The target was a cytochrome c domain-containing protein from Komagataeibacter.

Target sequence: MKKRLLAALFSLSLPAAPALAADGAALFQTNCSACHQADGQGVPGQFPPLAGRVSKIAATPEGRQYVIAVALNGLMGPITAAGNTYASFMPPFKTLPDDQIAAILNHVAGLPSGPDATVFTAEDVAAGRKESLTPPAVIEKRKALDAQHPLP

Starting nanobody, numbered sequentially along the chain: DVQLVESGGGSVQAGGSLRLSCAASGKFYSNDAYGWFRQAPGKEREGVAAGSASGGTRYYADSVKGRFTVSLDNAENTVYLQMNSLKPEDTALYYCAALLRPRSPDKPNPRILYWGQGTQVTVSS

Predicted structure:
Amino acid sequence: MKKRLLAALFSLSLPAAPALAADGAALFQTNCSACHQADGQGVPGQFPPLAGRVSKIAATPEGRQYVIAVALNGLMGPITAAGNTYASFMPPFKTLPDDQIAAILNHVAGLPSGPDATVFTAEDVAAGRKESLTPPAVIEKRKALDAQHPLP
Amino acid sequence: DVQLVESGGGSVQAGGSLRLSCAASGKFYSNDAYGWFRQAPGKEREGVAAGSASGGTRYYADSVKGRFTVSLDNAENTVYLQMNSLKPEDTALYYCAALLRPRSPDKPNPRILYWGQGTQVTVSS
Repeated sequence: MKKRLLAALFSLSLPAAPALAADGAALFQTNCSACHQADGQGVPGQFPPLAGRVSKIAATPEGRQYVIAVALNGLMGPITAAGNTYASFMPPFKTLPDDQIAAILNHVAGLPSGPDATVFTAEDVAAGRKESLTPPAVIEKRKALDAQHPLP
Repeated sequence: DVQLVESGGGSVQAGGSLRLSCAASGKFYSNDAYGWFRQAPGKEREGVAAGSASGGTRYYADSVKGRFTVSLDNAENTVYLQMNSLKPEDTALYYCAALLRPRSPDKPNPRILYWGQGTQVTVSS
């Protein structure tokens, strides 16, 4: 009884909070929100919205692969998003570690106000690095996907 | 507010060279990006070349890789596009673009995508 109660009092010092994954919200704020805004709504005519869109694109394996390719390699050229055309100029973020890219993309999939998703993994990002693309070449990948699964 | 002004466009025969310049009214900082886009008649504006002010990786469309070189002279706040071995297919209106963080005393420092007004490149056979 007393030894179990002393173990419960040492449970107040439970330092064994699970190791936190990379903080997707903080990483999004640092790397992405200057363009896409904190709520992922973008800026009309400049930066496409992410909120409510990326979660739909990421619903398929091909969509997740495309979203990873955009984050890693950037995007440079014309896209249509939410009925508007953008001459996109998004720089690549492939210098970030795989777990950080996955955390960012899971945060993005939860925007504007949902919890972070769990649909992207560091392994998915690592696999995406095997296809070396330039930002203009990512436009061709988008076109192929859009022809089979019209993107929002 | 930042302005981008392109120059150096003109007419040239196939196989020739041109150097485009883009004078920026503001300074580039290490996380800023610059690039060139082009628009041929009846086509959408496409990406041609881009770089980072930190001097890192530069990117090119497959159609221009090995022929075009993008650079920044940060002392002169000028972006260049060296275009060699020009082809008739390179005929387009060329736009400078910059992704910058202009300062605003009344607001956070968001990134803004700036465009020049374009300079015409015409390549004849």

All structures and binding outcomes described here were predicted by computation rather than measured.

## Trial 1: T57R

The first change put arginine in place of Thr57, a residue in the binder's CDR2 with no lasting target contact. The variant was predicted to bind far more weakly than its parent, the starting design. It could not be placed reliably on the target, and the contacts offered no explanation.

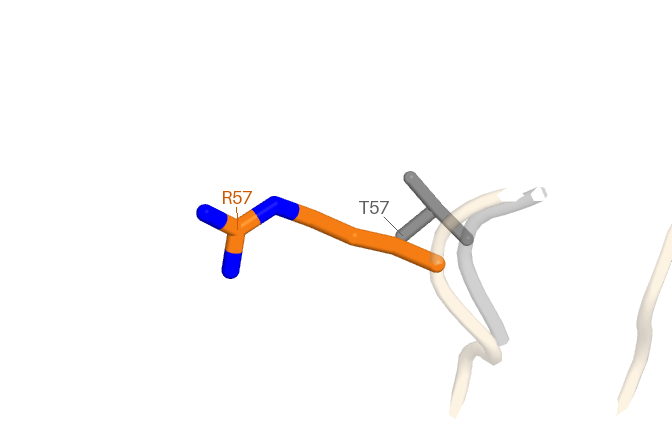
T57R overlaid on the parent's pose, with the old side chain gray and the new one orange; target residues, blue in close-ups, are too distant to appear. Dashes in these pictures mark polar contacts in a single prediction; the text goes by what most predictions agree on, which may be fewer bonds.

## Trial 2: A97Y

Ala97 in the binder's CDR3, which lay against target Phe89, became tyrosine. Predicted binding was greatly diminished, and no dependable pose emerged. A space suited to a methyl group probably could not hold a phenol ring.

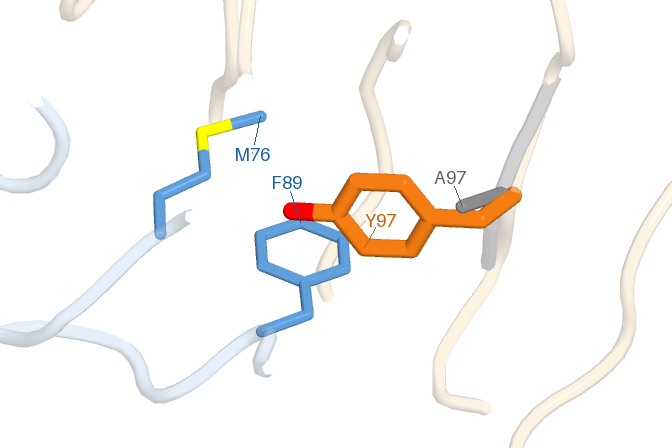
A97Y overlaid on the parent's pose, with target Met76 and Phe89.

## Trial 3: Y34I, A97G and L99D

This trial combined Y34I in CDR1 with A97G and L99D in CDR3. Binder Tyr34 had grazed target Phe89, Ala97 had rested against it, and Leu99 had contacted target Cys35, Phe47 and Pro91. The variant was far inferior by the score, and its placement was uncertain. Burying an aspartate among nonpolar groups was plausibly costly, but the other changes could also have been responsible.

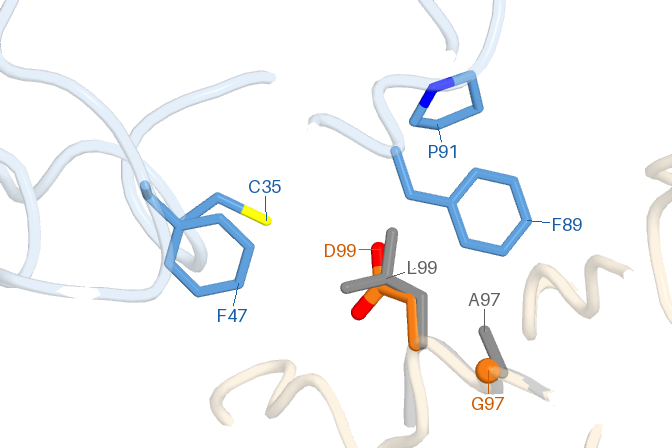
L99D and A97G overlaid on the parent's pose, with target Cys35, Phe47, Phe89 and Pro91.

## Trial 4: Y34S

Binder Tyr34, in marginal contact with target Phe89, was changed to serine. The model predicted much weaker binding and gave no convincing pose. Since so little direct contact was at stake, the tyrosine may have served mainly to support the nanobody's own loops.

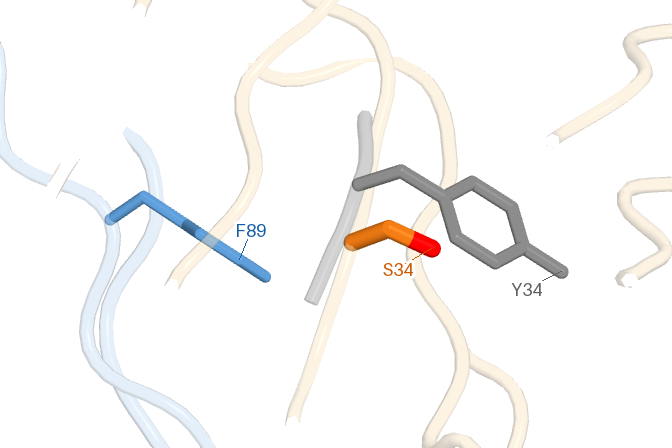
Y34S beside target Phe89.

## Trial 5: L99R, R101S and R111L

L99R, R101S and R111L all fell in CDR3. Binder Leu99 had sat against target Cys35, Phe47 and Pro91, and binder Arg101 had brushed target Ala34. Binder Arg111 had contacted target Ala34 and Cys35, with a hydrogen bond between its backbone and that of Ala34.

Together the changes were predicted to diminish binding severely, leaving no reliable pose. As in trial 3, a charge at position 99 may have suited the nonpolar patch poorly, although neither trial isolated that effect.

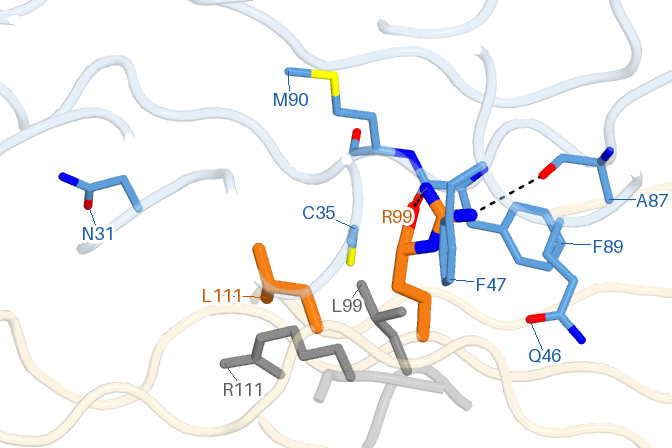
L99R and R111L, with target residues including Cys35, Phe47 and Phe89.

## Trial 6: A33I, S104P and I112K

A33I in CDR1 was joined by S104P and I112K in CDR3. In the parent, Ala33 touched target Phe89, Ser104 had no persistent target contact, and Ile112 skimmed target Gln46 and Phe47. The variant was inferior by the score. Its Ile33 reached target Pro91 as well as Phe89, while Pro104 and Lys112 engaged the target no more than their predecessors had. These contacts did not explain the decline, which might have reflected the branched shape of isoleucine or a loop constrained by proline.

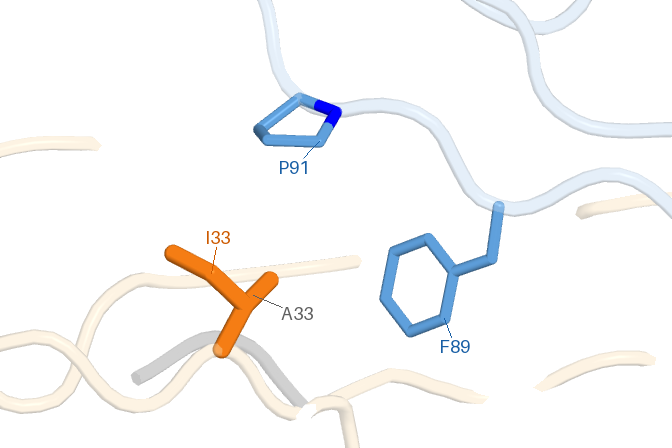
A33I with target Phe89 and Pro91.

## Trial 7: Y34I

Isoleucine replaced binder Tyr34, at the edge of target Phe89, this time as the only change. The variant was predicted to bind far more weakly. Ile34 still grazed Phe89, but binder Tyr59 exchanged its contact with target Pro92 for one with Met76. Because both serine and isoleucine fared badly, the aromatic ring probably helped shape the binding surface in a way that hydrophobicity alone could not.

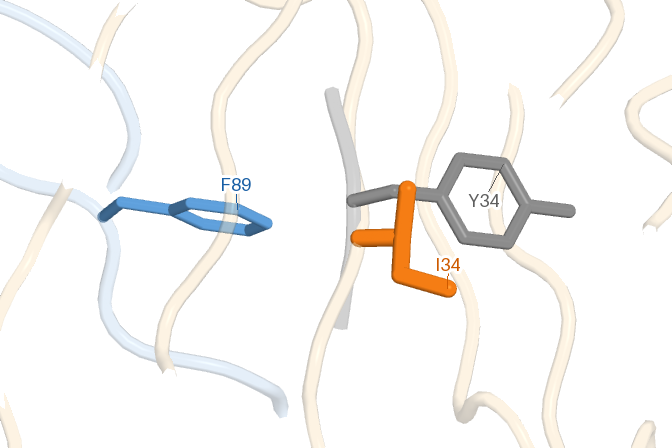
Y34I beside target Phe89.

## Trial 8: L113F

Leu113 in the binder's CDR3 was changed to phenylalanine. The leucine had nestled against target Phe47 and Phe89 while its backbone formed a hydrogen bond to target Gln46. The result was far inferior by the score, with no trustworthy pose. An added ring may have been too bulky beside the two target rings.

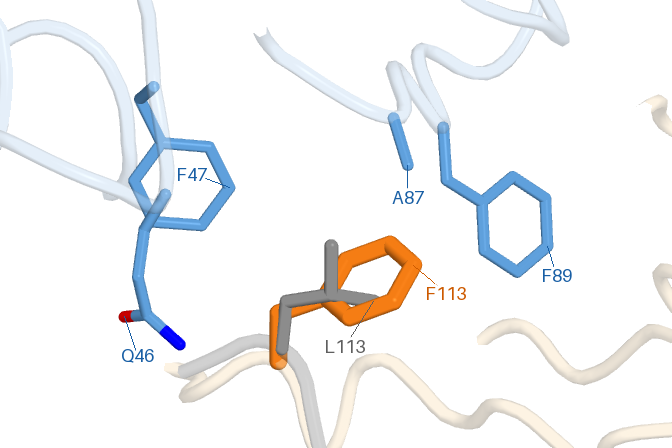
L113F overlaid on the parent's pose, with target Gln46, Phe47, Ala87 and Phe89.

## Trial 9: Y59E, P110R and L113F

Here L113F, beside target Phe47 and Phe89, came with Y59E in CDR2 and P110R in CDR3. Binder Tyr59 had lain against target Pro92 and Pro135, and binder Pro110 had just reached target Ala34. Predicted binding was again much weaker.

Several contacts nevertheless appeared. Binder Glu59 formed a salt bridge with target Lys94, Phe113 reached target Ser88, Lys107 hydrogen-bonded to target Gln37, and Arg110 brushed target Gln37 and Val43. However, binder Arg111 lost its backbone bond to target Ala34 and its contact with Cys35, and binder Glu44 left target Pro78. The larger side chain at 113 may have displaced CDR3, though its share of the loss was unresolved.

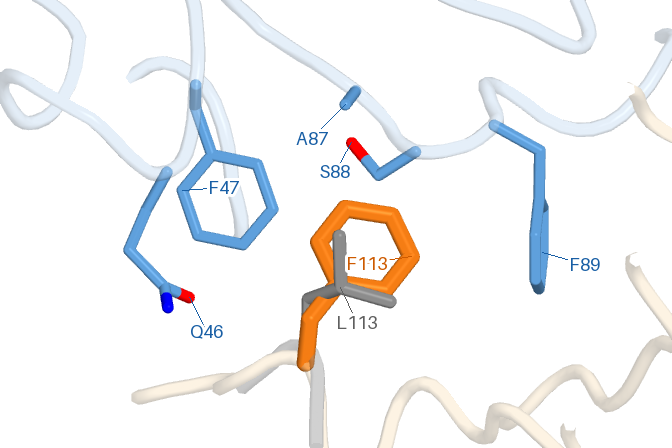
L113F with target Gln46, Phe47, Ala87, Ser88 and Phe89.

## Trial 10: A50I, L99V and L113W

A50I altered a CDR2 alanine that touched target Met76 and Phe89, while L99V and L113W altered the two CDR3 leucines against target Phe47. The combination was predicted to diminish binding greatly and yielded no settled pose. Tryptophan plausibly crowded position 113, as phenylalanine seemed to, but extra bulk at 50 or a shorter reach at 99 could have contributed.

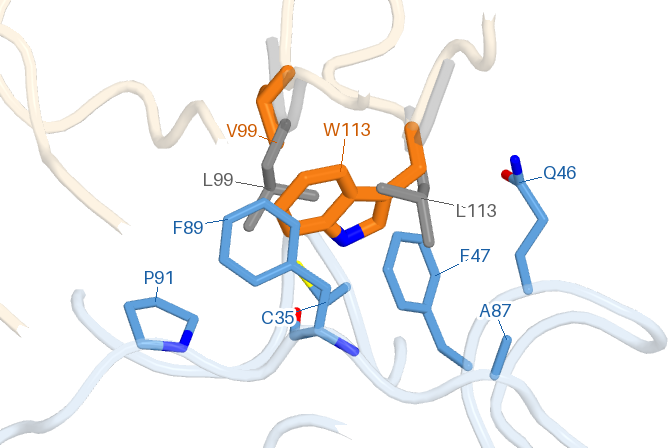
L113W and L99V overlaid on the parent's pose, with target residues including Cys35, Phe47, Phe89 and Pro91.

## Trial 11: G35S

Gly35 in the binder's CDR1, in faint contact with target Phe89, became serine. The variant was far inferior by the score and could not be positioned with confidence. Glycine's lack of a side chain may have left room for the target ring, so that even serine intruded.

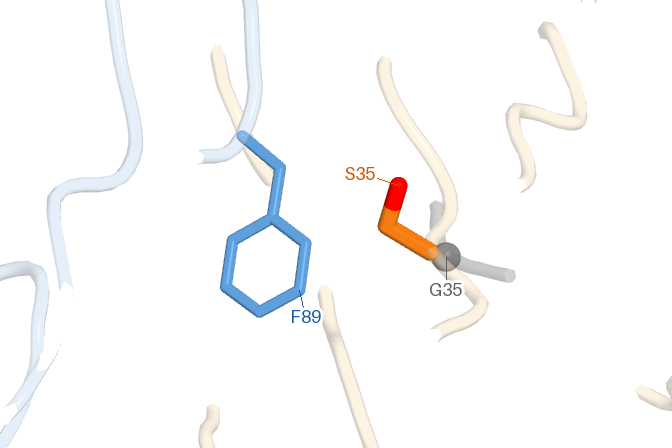
G35S beside target Phe89.

## Trial 12: A50L, L99V and L113I

A50L, L99V and L113I revisited the binder alanine next to target Met76 and Phe89 and the leucines next to target Phe47. Much weaker binding was predicted, so the starting design remained the parent. No reliable pose was available to assign the loss to any one change. All three side chains stayed aliphatic, which suggested that shape mattered here as well as nonpolar character.

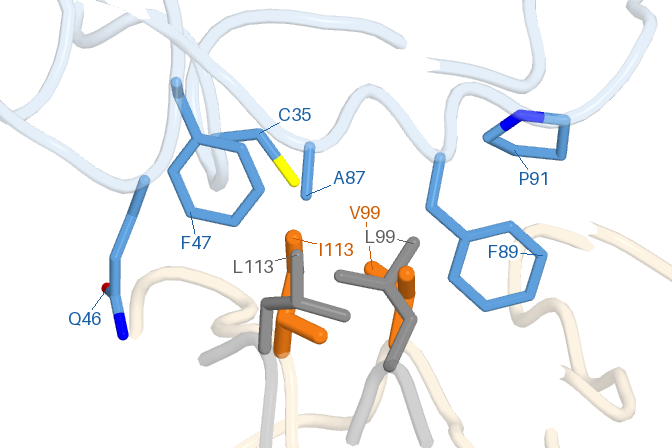
L113I and L99V, with target residues including Cys35, Phe47, Phe89 and Pro91.

## Trial 13: A33F, S54G and I112K

This trial combined A33F, S54G and I112K, one in each CDR. Binder Ala33 had contacted target Phe89, Ser54 had lacked a steady target partner, and Ile112 had lightly touched target Gln46 and Phe47. The variant was predicted to bind more tightly and became the parent.

Binder Phe33 spanned target Phe89 and Pro91, whereas Gly54 and Lys112 added no contacts. Isoleucine had reached the same pair in trial 6, also alongside I112K, so a flat ring may have fitted this surface better than a branched chain. The trials also differed at positions 54 and 104, however, so Phe33 could not take sole credit.

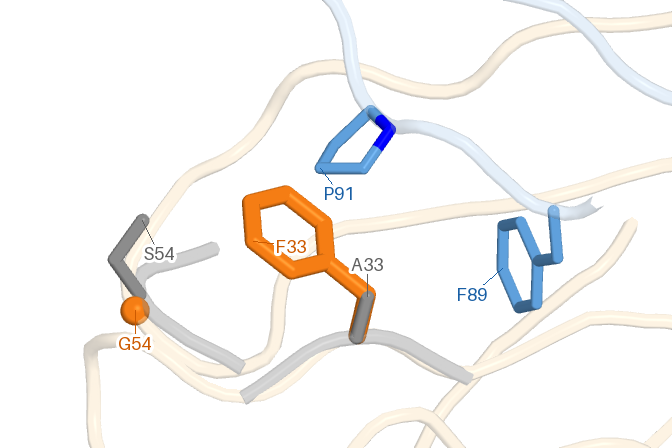
A33F and S54G, with target Phe89 and Pro91.

## Trial 14: P102I

In the new parent, Pro102 of CDR3, which made no sustained target contact, was changed to isoleucine. The variant was superior by the score, and the change was carried forward. Ile102 made no sustained contact either, so the interface did not explain the gain. Removing proline's backbone restriction may have let the loop settle more favorably.

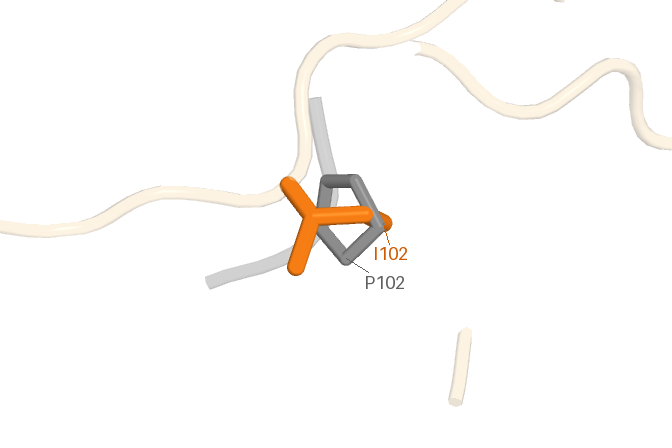
P102I, with no target residue near enough to be drawn.

## Trial 15: L113V

Valine replaced binder Leu113, which contacted target Phe47 and Phe89 and bonded through its backbone to target Gln46. Predicted binding was essentially unchanged, and the parent kept its leucine. Val113 preserved those interactions. Elsewhere, binder Phe33 gained contact with target Met90 and Pro92, and binder Leu99 regained target Cys35, while binder Ala50 lost target Phe89. Position 113 apparently tolerated a smaller aliphatic side chain more readily than an aromatic one.

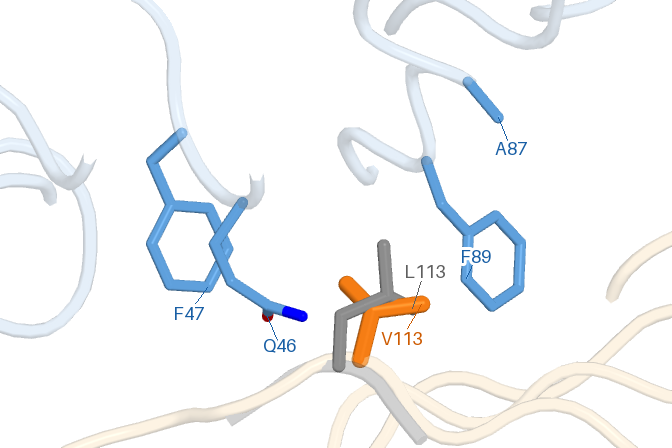
L113V with target Gln46, Phe47, Ala87 and Phe89.

## Trial 16: S52F

Ser52 in the binder's CDR2, which had no stable contact with the target, became phenylalanine. The change was predicted to boost binding and was kept. Phe52 lay against target Pro91 and Pro92, while binder Phe33 extended to Pro92 and binder Leu99 recovered its contact with target Cys35. Aromatic faces associate well with proline rings, and the new side chain probably covered surface that serine had been too short to reach.

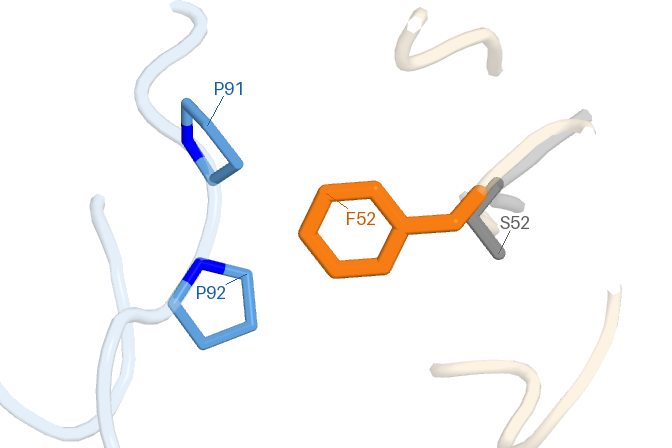
S52F with target Pro91 and Pro92.

## The final design and what the predictions favored

The best design came from trial 16 and carried A33F, S52F, S54G, P102I and I112K. It was predicted to bind far more tightly than the starting nanobody, with a confidently modelled interface.

Final sequence: DVQLVESGGGSVQAGGSLRLSCAASGKFYSNDFYGWFRQAPGKEREGVAAGFAGGGTRYYADSVKGRFTVSLDNAENTVYLQMNSLKPEDTALYYCAALLRIRSPDKPNPRKLYWGQGTQVTVSS

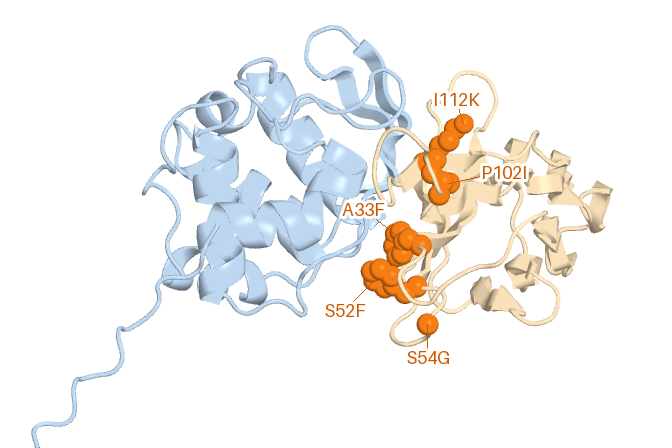
The final complex, with the target pale blue, the binder pale orange and the side chains that differ from the start as orange spheres.

The predictions favored a closely fitted nonpolar surface around target Phe89 and the neighboring Phe47, Met76, Pro91 and Pro92. On the binder, this meant keeping Gly35 and Ala97 small, with aromatic rings at 33 and 52 toward the target prolines. Position 113 accepted leucine or valine. Ala50 and Leu99 were best left alone, although they were varied only alongside other changes. Tyrosine at 34 and isoleucine at 102 were preferred despite little or no target contact, perhaps for their effects on loop shape.

Around this center, binder Phe37 contacted target Met76 and Phe89, and binder Tyr59 met target Pro92, Lys94 and Pro135. Hydrogen bonds joined the backbones of binder Tyr60, Arg111 and Leu113 to target Thr134, Ala34 and Gln46, respectively, and binder Lys107 to target Gln37.

The predictions disfavored added bulk at binder positions 35, 97 and 113, loss of the ring at 34, arginine at 57 and, less certainly, charge at 99. Overall, they favored preserving the snug fit around target Phe89 while extending aromatic contact onto the adjacent prolines.